Mutating a helical minibinder against a DUF695 domain-containing protein

A methionine at the very start of the chain marks the binding site on this target, a bacterial DUF695 domain-containing protein. Its flexible, nonpolar side chain belongs to a surface of strands, helices and loops that mixes aromatic residues with many acidic ones. The binder is a 72-residue helical minibinder. Every structure and outcome described here is computed, and none comes from measurement.

Target sequence: MSYDLMAFEISKAPKDKKEFMEWYDKQLEWEEEQDYDDISVSSEKLQAFYEEIIKTFPPMVGEGTPTGEELENNPELEDYLADYCIGCDVIYIAFSWSKENEAYNLMKELCEKYQVGFFDVSGDGEVFYWYQKEN

Starting binder sequence: SREEAEKALFRLIEIAEKTNSPALANEVYQFYVYILRRWRKPVPKELKKKYIKYAVKFYREEREERERRERQ

Predicted complex (target, then binder):
């Protein structure tokens, strides 16, 4: 069982919880005409987020994936592999449960840093938009 | 063998999908992804779609159950 989290482009997502869940469900029908493995289709902010997080959680497949030789030379790296499903407006990430706390903390930190939304798919369903406070 | 493992995984997937068990289906697909990595093979797009589909379904059901318990 994977530990799943999602980053998303804030400007594309509804702010109402019910509408957000409907938007999220539609995103996960995976009906974009692309293979969900090319970061260049995503927003500038999602690209910056992605380039940072893969330094700690390398992708299982695609560009930036460790070689079989790298995995043989460093088997501990296997627990940090994550599966990235890259859409235009969302990046859905499946982490190993063995790295649950580290993945959550890094996701929350980097989503705030790069100002992309954070949806805790595996948890209580919290959605983080990182808005500046209104007066 | 690899062929025997693949046949077993396909049978487990069929069972999981028939039994309406998102957790079982997700675990079987996740194990298939793990096996592909050990064989140094890419994960096909359709396999990604399936394991995410069942993971989402499972987590939604878990969240709804937890909320129902907390209200009681």
């Amino acid at each position: 069982m994977s530990y799943d989290l999602m980053a998303f482009e804030i400007s594309k997502a509804p702010k109402d919880k019910k509408e957000f869940m409907e938007w999220y469900d539609k995103q996960l029908e995976w009906e974009e005409e692309q293979d969900y493995d090319d970061i260049s289709v995503s927003s500038e902010k999602l690209q910056a987020f992605y380039e940072e997080i893969i330094k700690t959680f390398p992708p299982m497949v695609g560009e930036g994936t460790p070689t079989g030789e790298e995995l043989e030379n460093n088997p501990e790296l296997e627990d940090y592999l994550a599966d990235y499903c890259i859409g235009c407006d969302v990046i859905y990430i499946a982490f190993s449960w063995s790295k649950e706390n580290e993945a959550y903390n890094l996701m929350k930190e980097l989503c705030e840093k790069y100002q992309v939304g954070f949806f805790d798919v595996s948890g209580d369903g919290e959605v983080f938009y990182w808005y500046q406070k209104e007066n | 063998s690899r062929e025997e493992a693949e046949k077993a995984l396909f049978r487990l997937i069929e069972i999981a999908e028939k039994t309406n068990s998102p957790a079982l289906a997700n675990e079987v697909y996740q194990f298939y992804v793990y096996i592909l990595r050990r064989w140094r093979k890419p994960v096909p797009k359709e396999l990604k779609k399936k394991y995410i589909k069942y993971a989402v379904k499972f987590y939604r059901e878990e969240r709804e159950e937890r909320e129902r318990r907390e209200r009681q």

The starting design meets the target through its second and third helices. Each round mutates the baseline, meaning the best design so far, and is judged against it. All mutations are in the binder.

(1) Ala55→Asn alters a helix 3 residue that only grazes target Asp4 and Tyr92. The prediction is that it makes the binder far more potent. Asn55 hydrogen-bonds to target Ser2 and Asp4 and rests against Met1, which binder Ala25 and Tyr29 now also engage. The amide probably supplies polar partners that a methyl group cannot, helping to secure the start of the target chain. This design becomes the baseline.

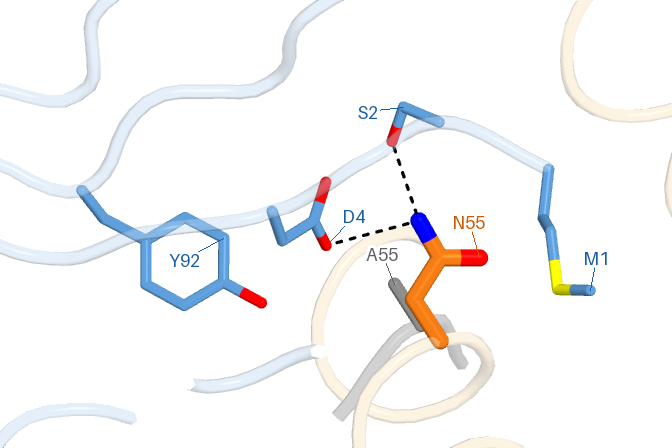
Ala55→Asn beside target Met1, Ser2, Asp4 and Tyr92, with the old side chain gray, the new one orange and target residues blue. In every panel, a dashed line is a polar contact in that particular model; the text counts only contacts that most of the models share.

(2) Tyr29→Ile/Leu36→Phe/Phe58→Ala changes two aromatic residues lying against target Met1, with Tyr29 also touching Ser2, and a leucine that meets target Met60, Val61 and Asp83. The modelled binder holds the target much less firmly. Ile29 and Phe36 find no lasting contact, Ala58 scarcely reaches Met1, and binder Tyr32 loses Asp83. Packing seems to fail in two areas, though the blame cannot be apportioned.

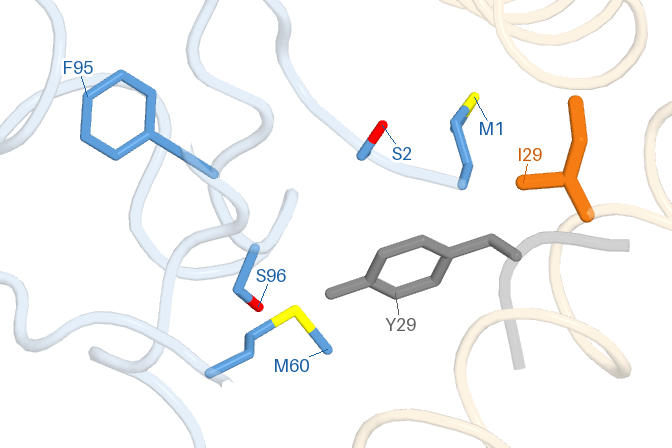
Tyr29→Ile with target Met1, Ser2, Met60, Phe95 and Ser96.

(3) Lys48→Arg/Ile52→Ala/Arg63→Lys spans helix 3. Lys48 forms a salt bridge with target Asp83, Ile52 sits among target Trp30, Cys85 and Tyr92, and Arg63 hydrogen-bonds to the target backbone at Val121 and Gly123. The computed binding call is a large loss. No reliable arrangement of the complex emerges. Both charges are conserved, so lost hydrophobic bulk at position 52 is a plausible cause, but the reshaped basic side chains may also matter.

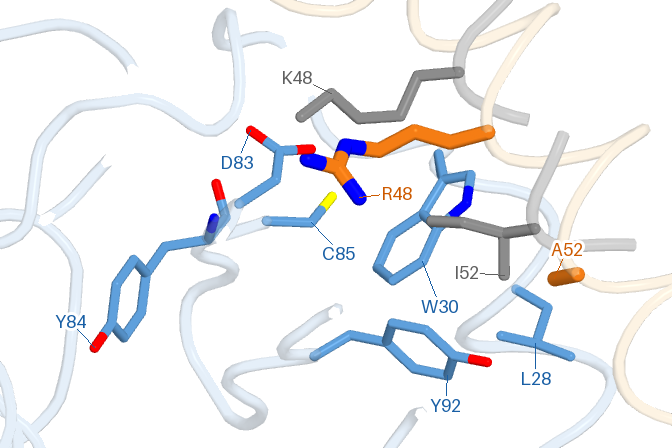
Lys48→Arg/Ile52→Ala, laid onto the earlier design's pose, with target Trp30, Asp83, Cys85 and Tyr92.

(4) Tyr32→Lys/Asn55→Lys replaces the hydrogen-bonding partners of target Asp83 and of target Ser2 and Asp4, respectively. In the prediction, the pair seems to hurt binding badly. The binder can no longer be placed with confidence. Although lysine complements aspartate in charge, these positions may depend more on shape and hydrogen-bond geometry.

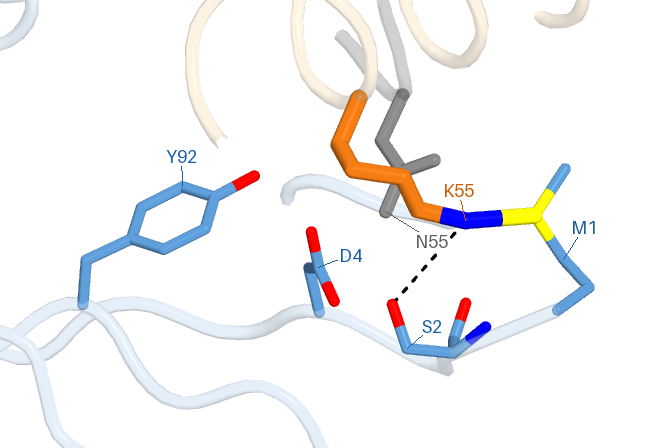
Asn55→Lys with target Met1, Ser2, Asp4 and Tyr92.

(5) Ala25→Phe/Pro42→Leu/Arg66→Val involves three regions. Ala25 shares a backbone hydrogen bond with target Met1, the loop residue Pro42 touches target Asp37 and Val61, and Arg66 bonds to target Gly123 and Asp124. The predicted effect on binding is strongly unfavorable. Phe25 retains the contacts of alanine, whereas Leu42 and Val66 disengage and binder Lys45 loses target Glu32 and Tyr36. An altered loop and the missing Asp124 salt bridge could both contribute.

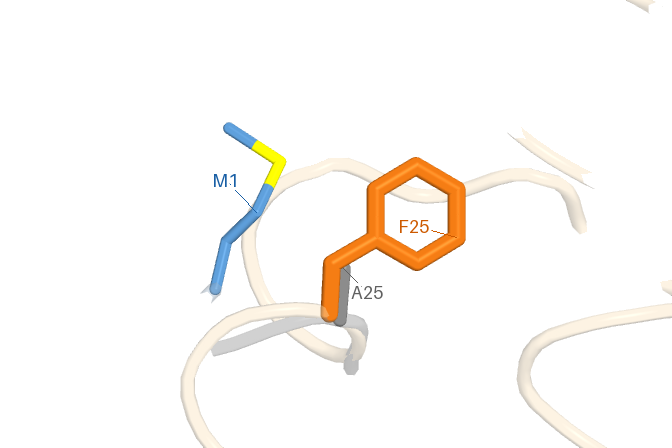
Ala25→Phe beside target Met1.

(6) Asn26→Asp adds a negative charge to helix 2, at a position that only brushes target Met1. The modelled binder appears to bind about as tightly as before. Asp26 remains equally peripheral, which probably explains the tolerance. The baseline is unchanged.

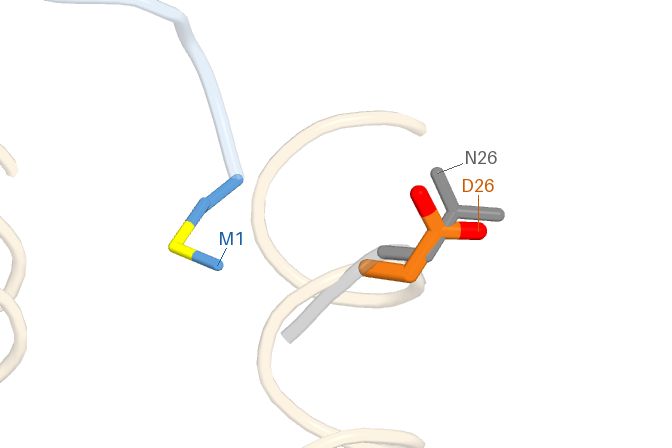
Asn26→Asp beside target Met1.

(7) Arg37→Gln/Tyr51→Phe replaces an arginine that pairs with target Glu78 and touches Leu81, and a tyrosine that hydrogen-bonds to target Ser2. These mutations are expected to leave the binder far less potent. The complex is too uncertain for its contacts to be read. Losing the charge, the hydroxyl or both may be responsible.

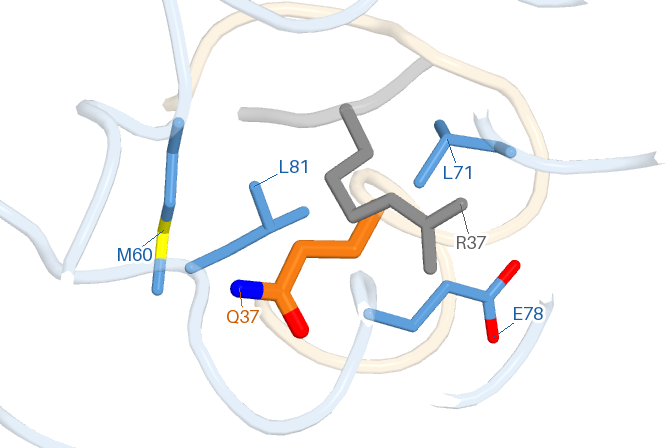
Arg37→Gln with target Met60, Leu71, Glu78 and Leu81.

(8) Tyr32→His/Tyr59→Gln/Arg63→Gln alters the partner of target Asp83, a ring set among target Met1, Asp4, Trp97 and Ser122, and the arginine along target Val121 to Gly125. The binder is predicted to hold the target much less firmly. His32 and Gln63 hardly reach the target, Gln59 keeps only some of the tyrosine's contacts, and binder Arg66 loses its salt bridge. All three replacements may be too short.

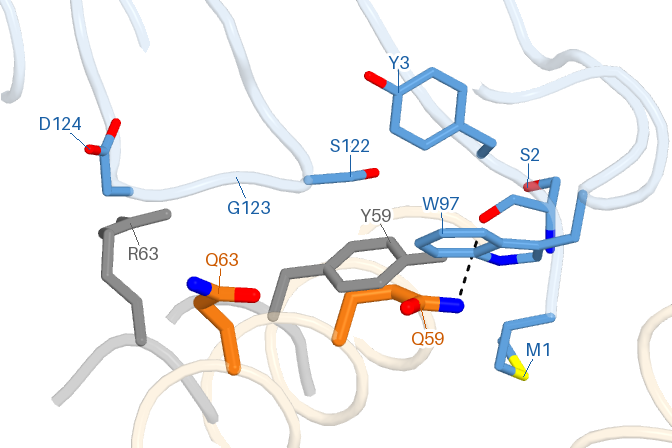
Tyr59→Gln/Arg63→Gln with target Met1, Ser2, Trp97, Ser122, Gly123 and Asp124.

(9) Lys48→Met removes the charge from a residue that pairs with target Asp83 and touches Cys85. The computed call is a loss. Met48 lies against Asp83 without a salt bridge, and binder Ala25 and Tyr29 lose contacts with the start of the target chain. In this setting, methionine apparently gains too little packing to repay the lost ion pair.

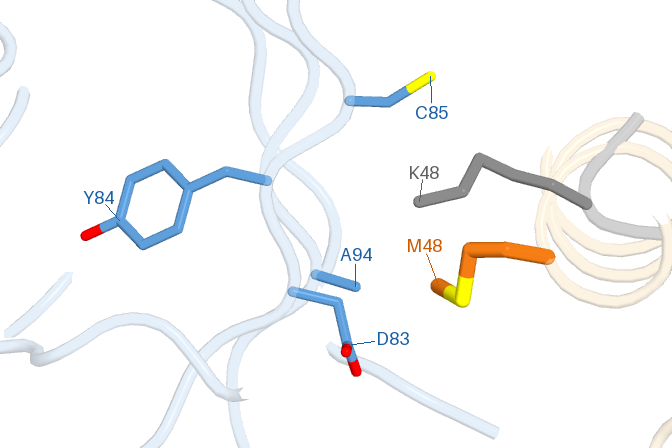
Lys48→Met with target Asp83, Tyr84, Cys85 and Ala94.

(10) Asn26→Asp/Val56→Ile combines the peripheral mutation near target Met1 with enlargement of a valine nestled against target Tyr24, Leu28 and Tyr92. The combination seems, in the model, to hurt binding. Ile56 touches target Val121 instead, while binder Ile52 loses target Cys85. Since Asn26→Asp alone is neutral, isoleucine is the likely cause, perhaps through crowding.

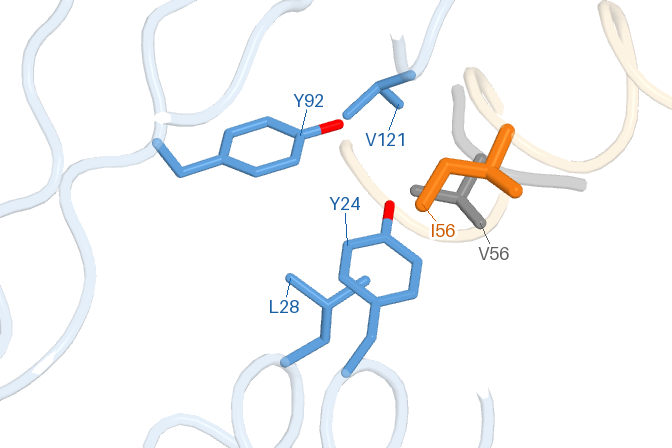
Val56→Ile with target Tyr24, Leu28, Tyr92 and Val121.

(11) Asn26→Asp/Pro44→Ser/Val56→Ala shrinks the same valine, repeats the mutation near target Met1 and replaces a loop proline that has no stable target contact. The predicted effect is favorable. Ala56 only skims target Tyr24, Leu28 and Tyr92, and Ser44 stays off the target, but neighboring Lys45 gains a hydrogen bond to the backbone of target Gln34. Relief of crowding and a more pliable loop are both possible explanations. All three mutations enter the baseline.

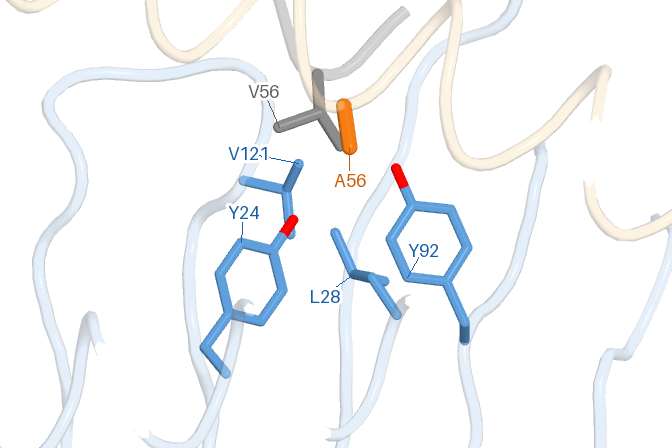
Val56→Ala with target Tyr24, Leu28, Tyr92 and Val121.

(12) Lys41→Tyr/Arg63→Val changes a loop lysine at the fringe of target Val61 and the arginine that bonds to the backbone of target Val121. The modelled binder appears to bind less tightly. Tyr41 remains marginal, Val63 touches target Asp124 but lacks the Val121 bond, and binder Arg66 loses its bond to target Gly123. A weaker hold on this target loop is the likeliest reason.

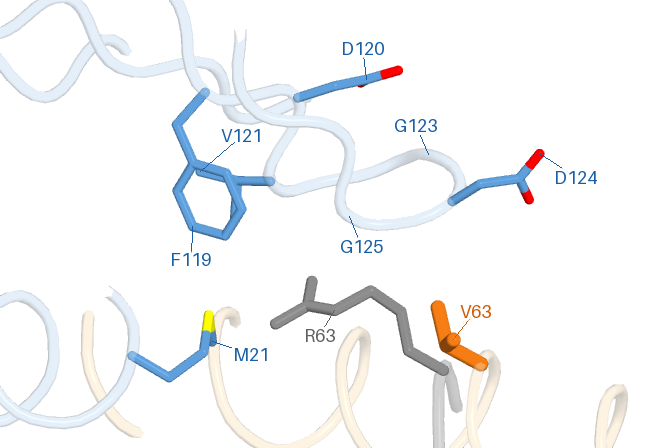
Arg63→Val with target Met21, Val121, Gly123, Asp124 and Gly125.

(13) Arg37→Met/Lys53→Arg/Arg63→Glu replaces the salt-bridge partners of target Glu78 and Glu29, respectively, and the arginine at target Val121. The binder is predicted to become less potent. Met37 keeps only target Leu81, Arg53 bonds to the target backbone at Leu28 and Glu29, and Glu63 pairs with target Lys17. The new interactions apparently do not compensate for those surrendered.

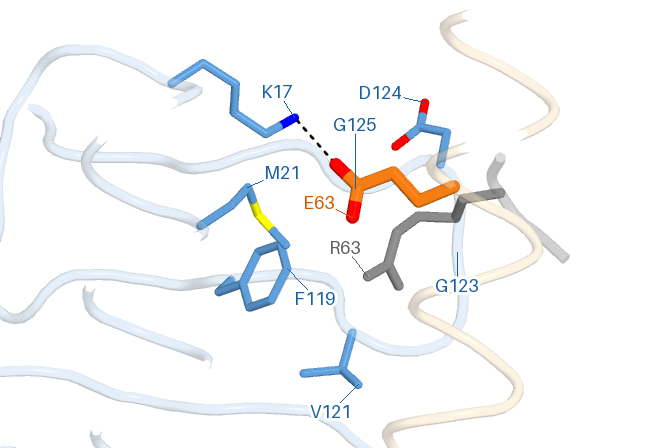
Arg63→Glu with target Lys17, Met21, Val121 and Asp124.

(14) Tyr32→Ile/Ala56→Arg removes the ring at target Asp83 and lengthens the small residue facing target Tyr24, Leu28 and Tyr92. The computed hold on the target is much less firm. No dependable binding geometry is found. Arginine may fit poorly against that largely nonpolar patch, but losing the tyrosine could be sufficient.

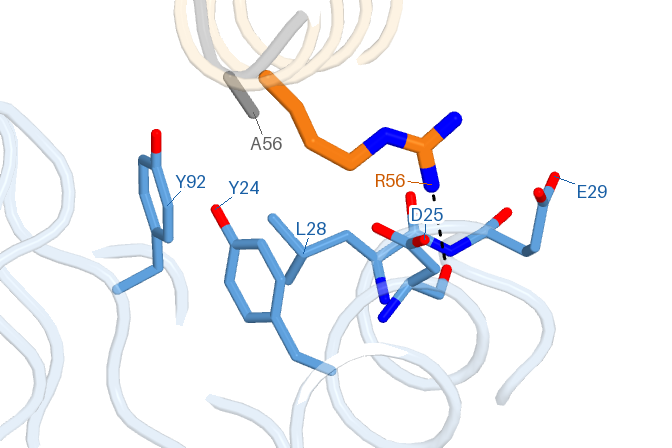
Ala56→Arg with target Tyr24, Asp25, Leu28, Glu29 and Tyr92.

(15) Lys48→Tyr/Lys53→Glu/Phe58→Leu falls within helix 3. In this baseline, Lys48 bonds to the backbone of target Tyr84 and touches Cys85, Lys53 pairs with target Glu29, and Phe58 rests on target Met1. The predicted call is a large loss. Tyr48 and Leu58 still touch Cys85 and Met1, but Glu53 disengages, and binder Ile52 and Asn55 each lose a packing contact. Repulsion from Glu29 and the bulk of Tyr48 are both plausible causes.

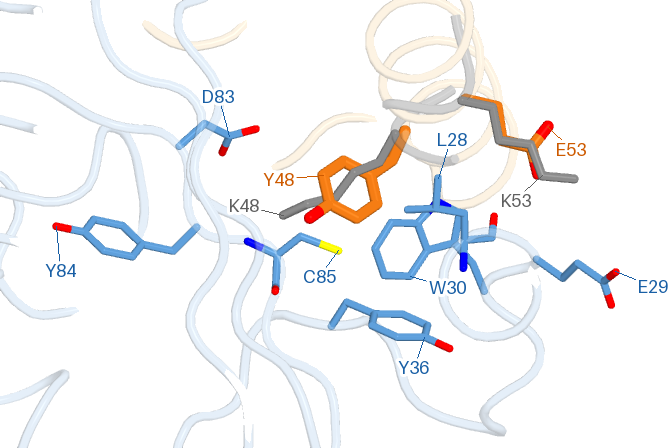
Lys48→Tyr/Lys53→Glu with target Glu29, Trp30, Asp83, Tyr84 and Cys85.

(16) Val33→Ala/Lys53→Val trims a helix 2 residue touching target Met60 and removes the partner of target Glu29. The pair seems roughly binding-neutral in the model. Ala33 still reaches Met60, while Val53 merely brushes target Leu28 and Trp30. The Glu29 salt bridge thus appears dispensable, perhaps because water competes for both charges. Neither mutation is kept.

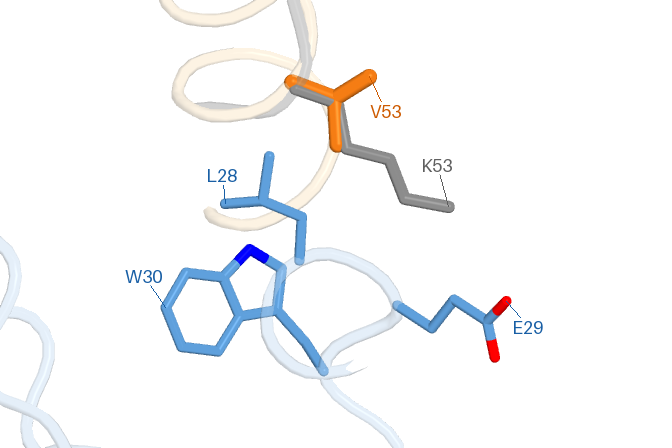
Lys53→Val with target Leu28, Glu29 and Trp30.

(17) Arg37→Leu/Lys48→Met puts nonpolar side chains in place of the arginine at target Glu78 and Leu81 and the lysine at target Tyr84 and Cys85. The computed effect on binding is favorable. Leu37 lies against target Met60, Glu78 and Leu81, and Met48 against target Trp30, Tyr36 and Cys85, suggesting better hydrophobic packing. Lys48→Met alone is a predicted loss in round 9, where it displaces a salt bridge that this baseline already lacks. Its value may therefore depend on context, or Leu37 may supply the gain. Both join the baseline.

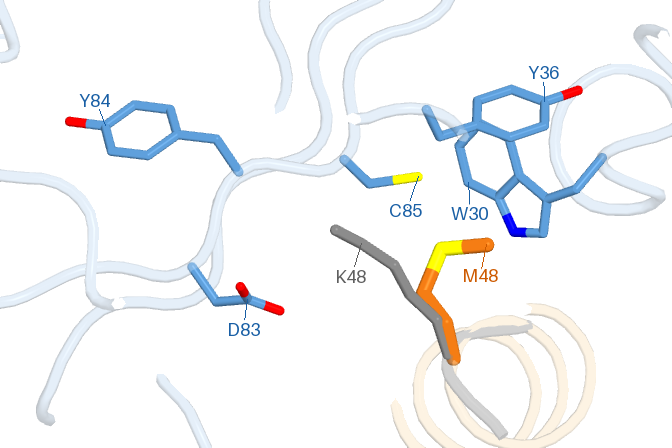
Lys48→Met with target Trp30, Tyr36, Asp83, Tyr84 and Cys85.

(18) Tyr32→Met changes only the helix 2 tyrosine that leans on target Asp83 and hydrogen-bonds to it. The modelled binder appears to bind far less tightly. Met32 makes no persistent contact, and binder Ala25, Leu36 and Leu37 each lose an interaction, although Asp26 now reaches target Met1. The single mutation isolates the importance of Tyr32, whose rigid ring and hydroxyl probably help to position the whole helix.

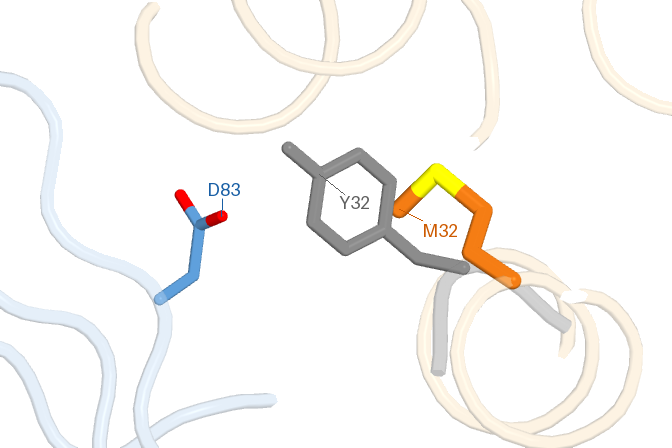
Tyr32→Met beside target Asp83.

(19) Arg40→Met/Lys41→Glu/Asn55→Ala alters an arginine bonded to the backbone of target Pro66, the lysine near target Val61, and the asparagine bonded to target Ser2 and Asp4. The binder is expected to be far less potent. Met40 and Glu41 make only glancing contact, and Ala55 retains just target Met1. Round 1 points to the loss of Asn55 as a major cause, though the loop mutations may add to it.

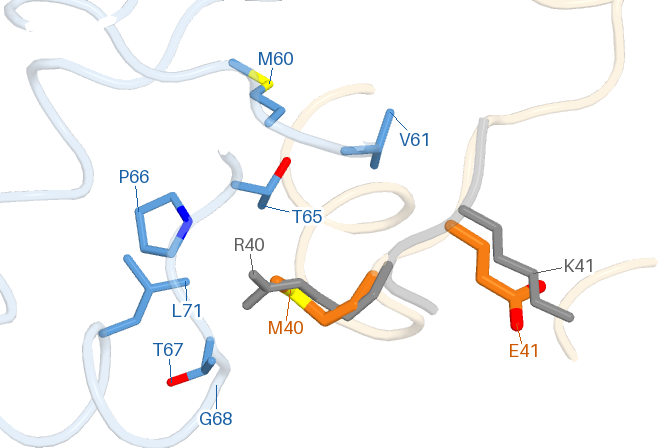
Arg40→Met/Lys41→Glu with target Val61, Thr65, Pro66 and Gly68.

The best design overall is that of round 17, which carries Asn26→Asp/Arg37→Leu/Pro44→Ser/Lys48→Met/Ala55→Asn/Val56→Ala. It is predicted to bind far better than the starting design, and its interface is modelled with confidence.

Final binder sequence: SREEAEKALFRLIEIAEKTNSPALADEVYQFYVYILLRWRKPVSKELMKKYIKYNAKFYREEREERERRERQ

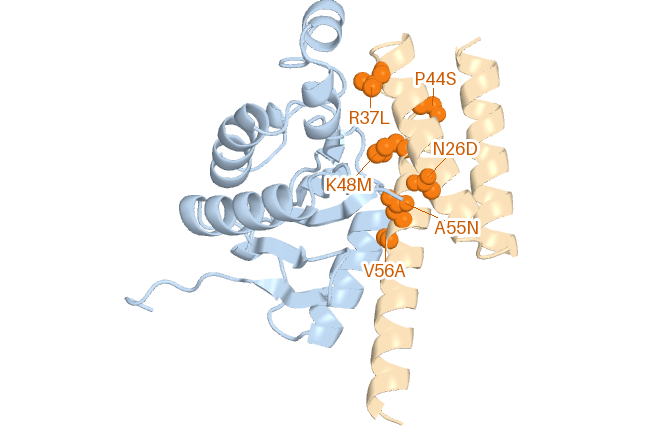
The final complex, with the target pale blue, the binder pale orange and side chains that differ from the start shown as orange spheres.

Against this target, the predictions most clearly favor two uncharged, hydrogen-bonding side chains: asparagine at binder position 55, facing target Ser2 and Asp4, and tyrosine at 32, facing target Asp83. A single mutation supports each. They also favor surrounding target Met1 with binder Tyr29, Phe58 and Tyr59, retaining Tyr51 at target Ser2, and reaching the target loop from Val121 to Asp124 with arginines at 63 and 66, although this evidence comes from combined mutations.

The preferred nonpolar packing, also inferred from combinations, places binder Leu36 and Leu37 on target Met60, and binder Met48 and Ile52 on target Trp30 and Cys85. Methionine at 48 features in a gain only alongside Leu37 in the later baseline. Binder position 56 appears best kept small, while 26, 33 and 53 tolerate some change. The predictions argue against enlarging residue 56, shortening the side chains that reach the target's loop around Asp124, and exchanging Tyr32 and Asn55 for positive charges merely because the target is acidic.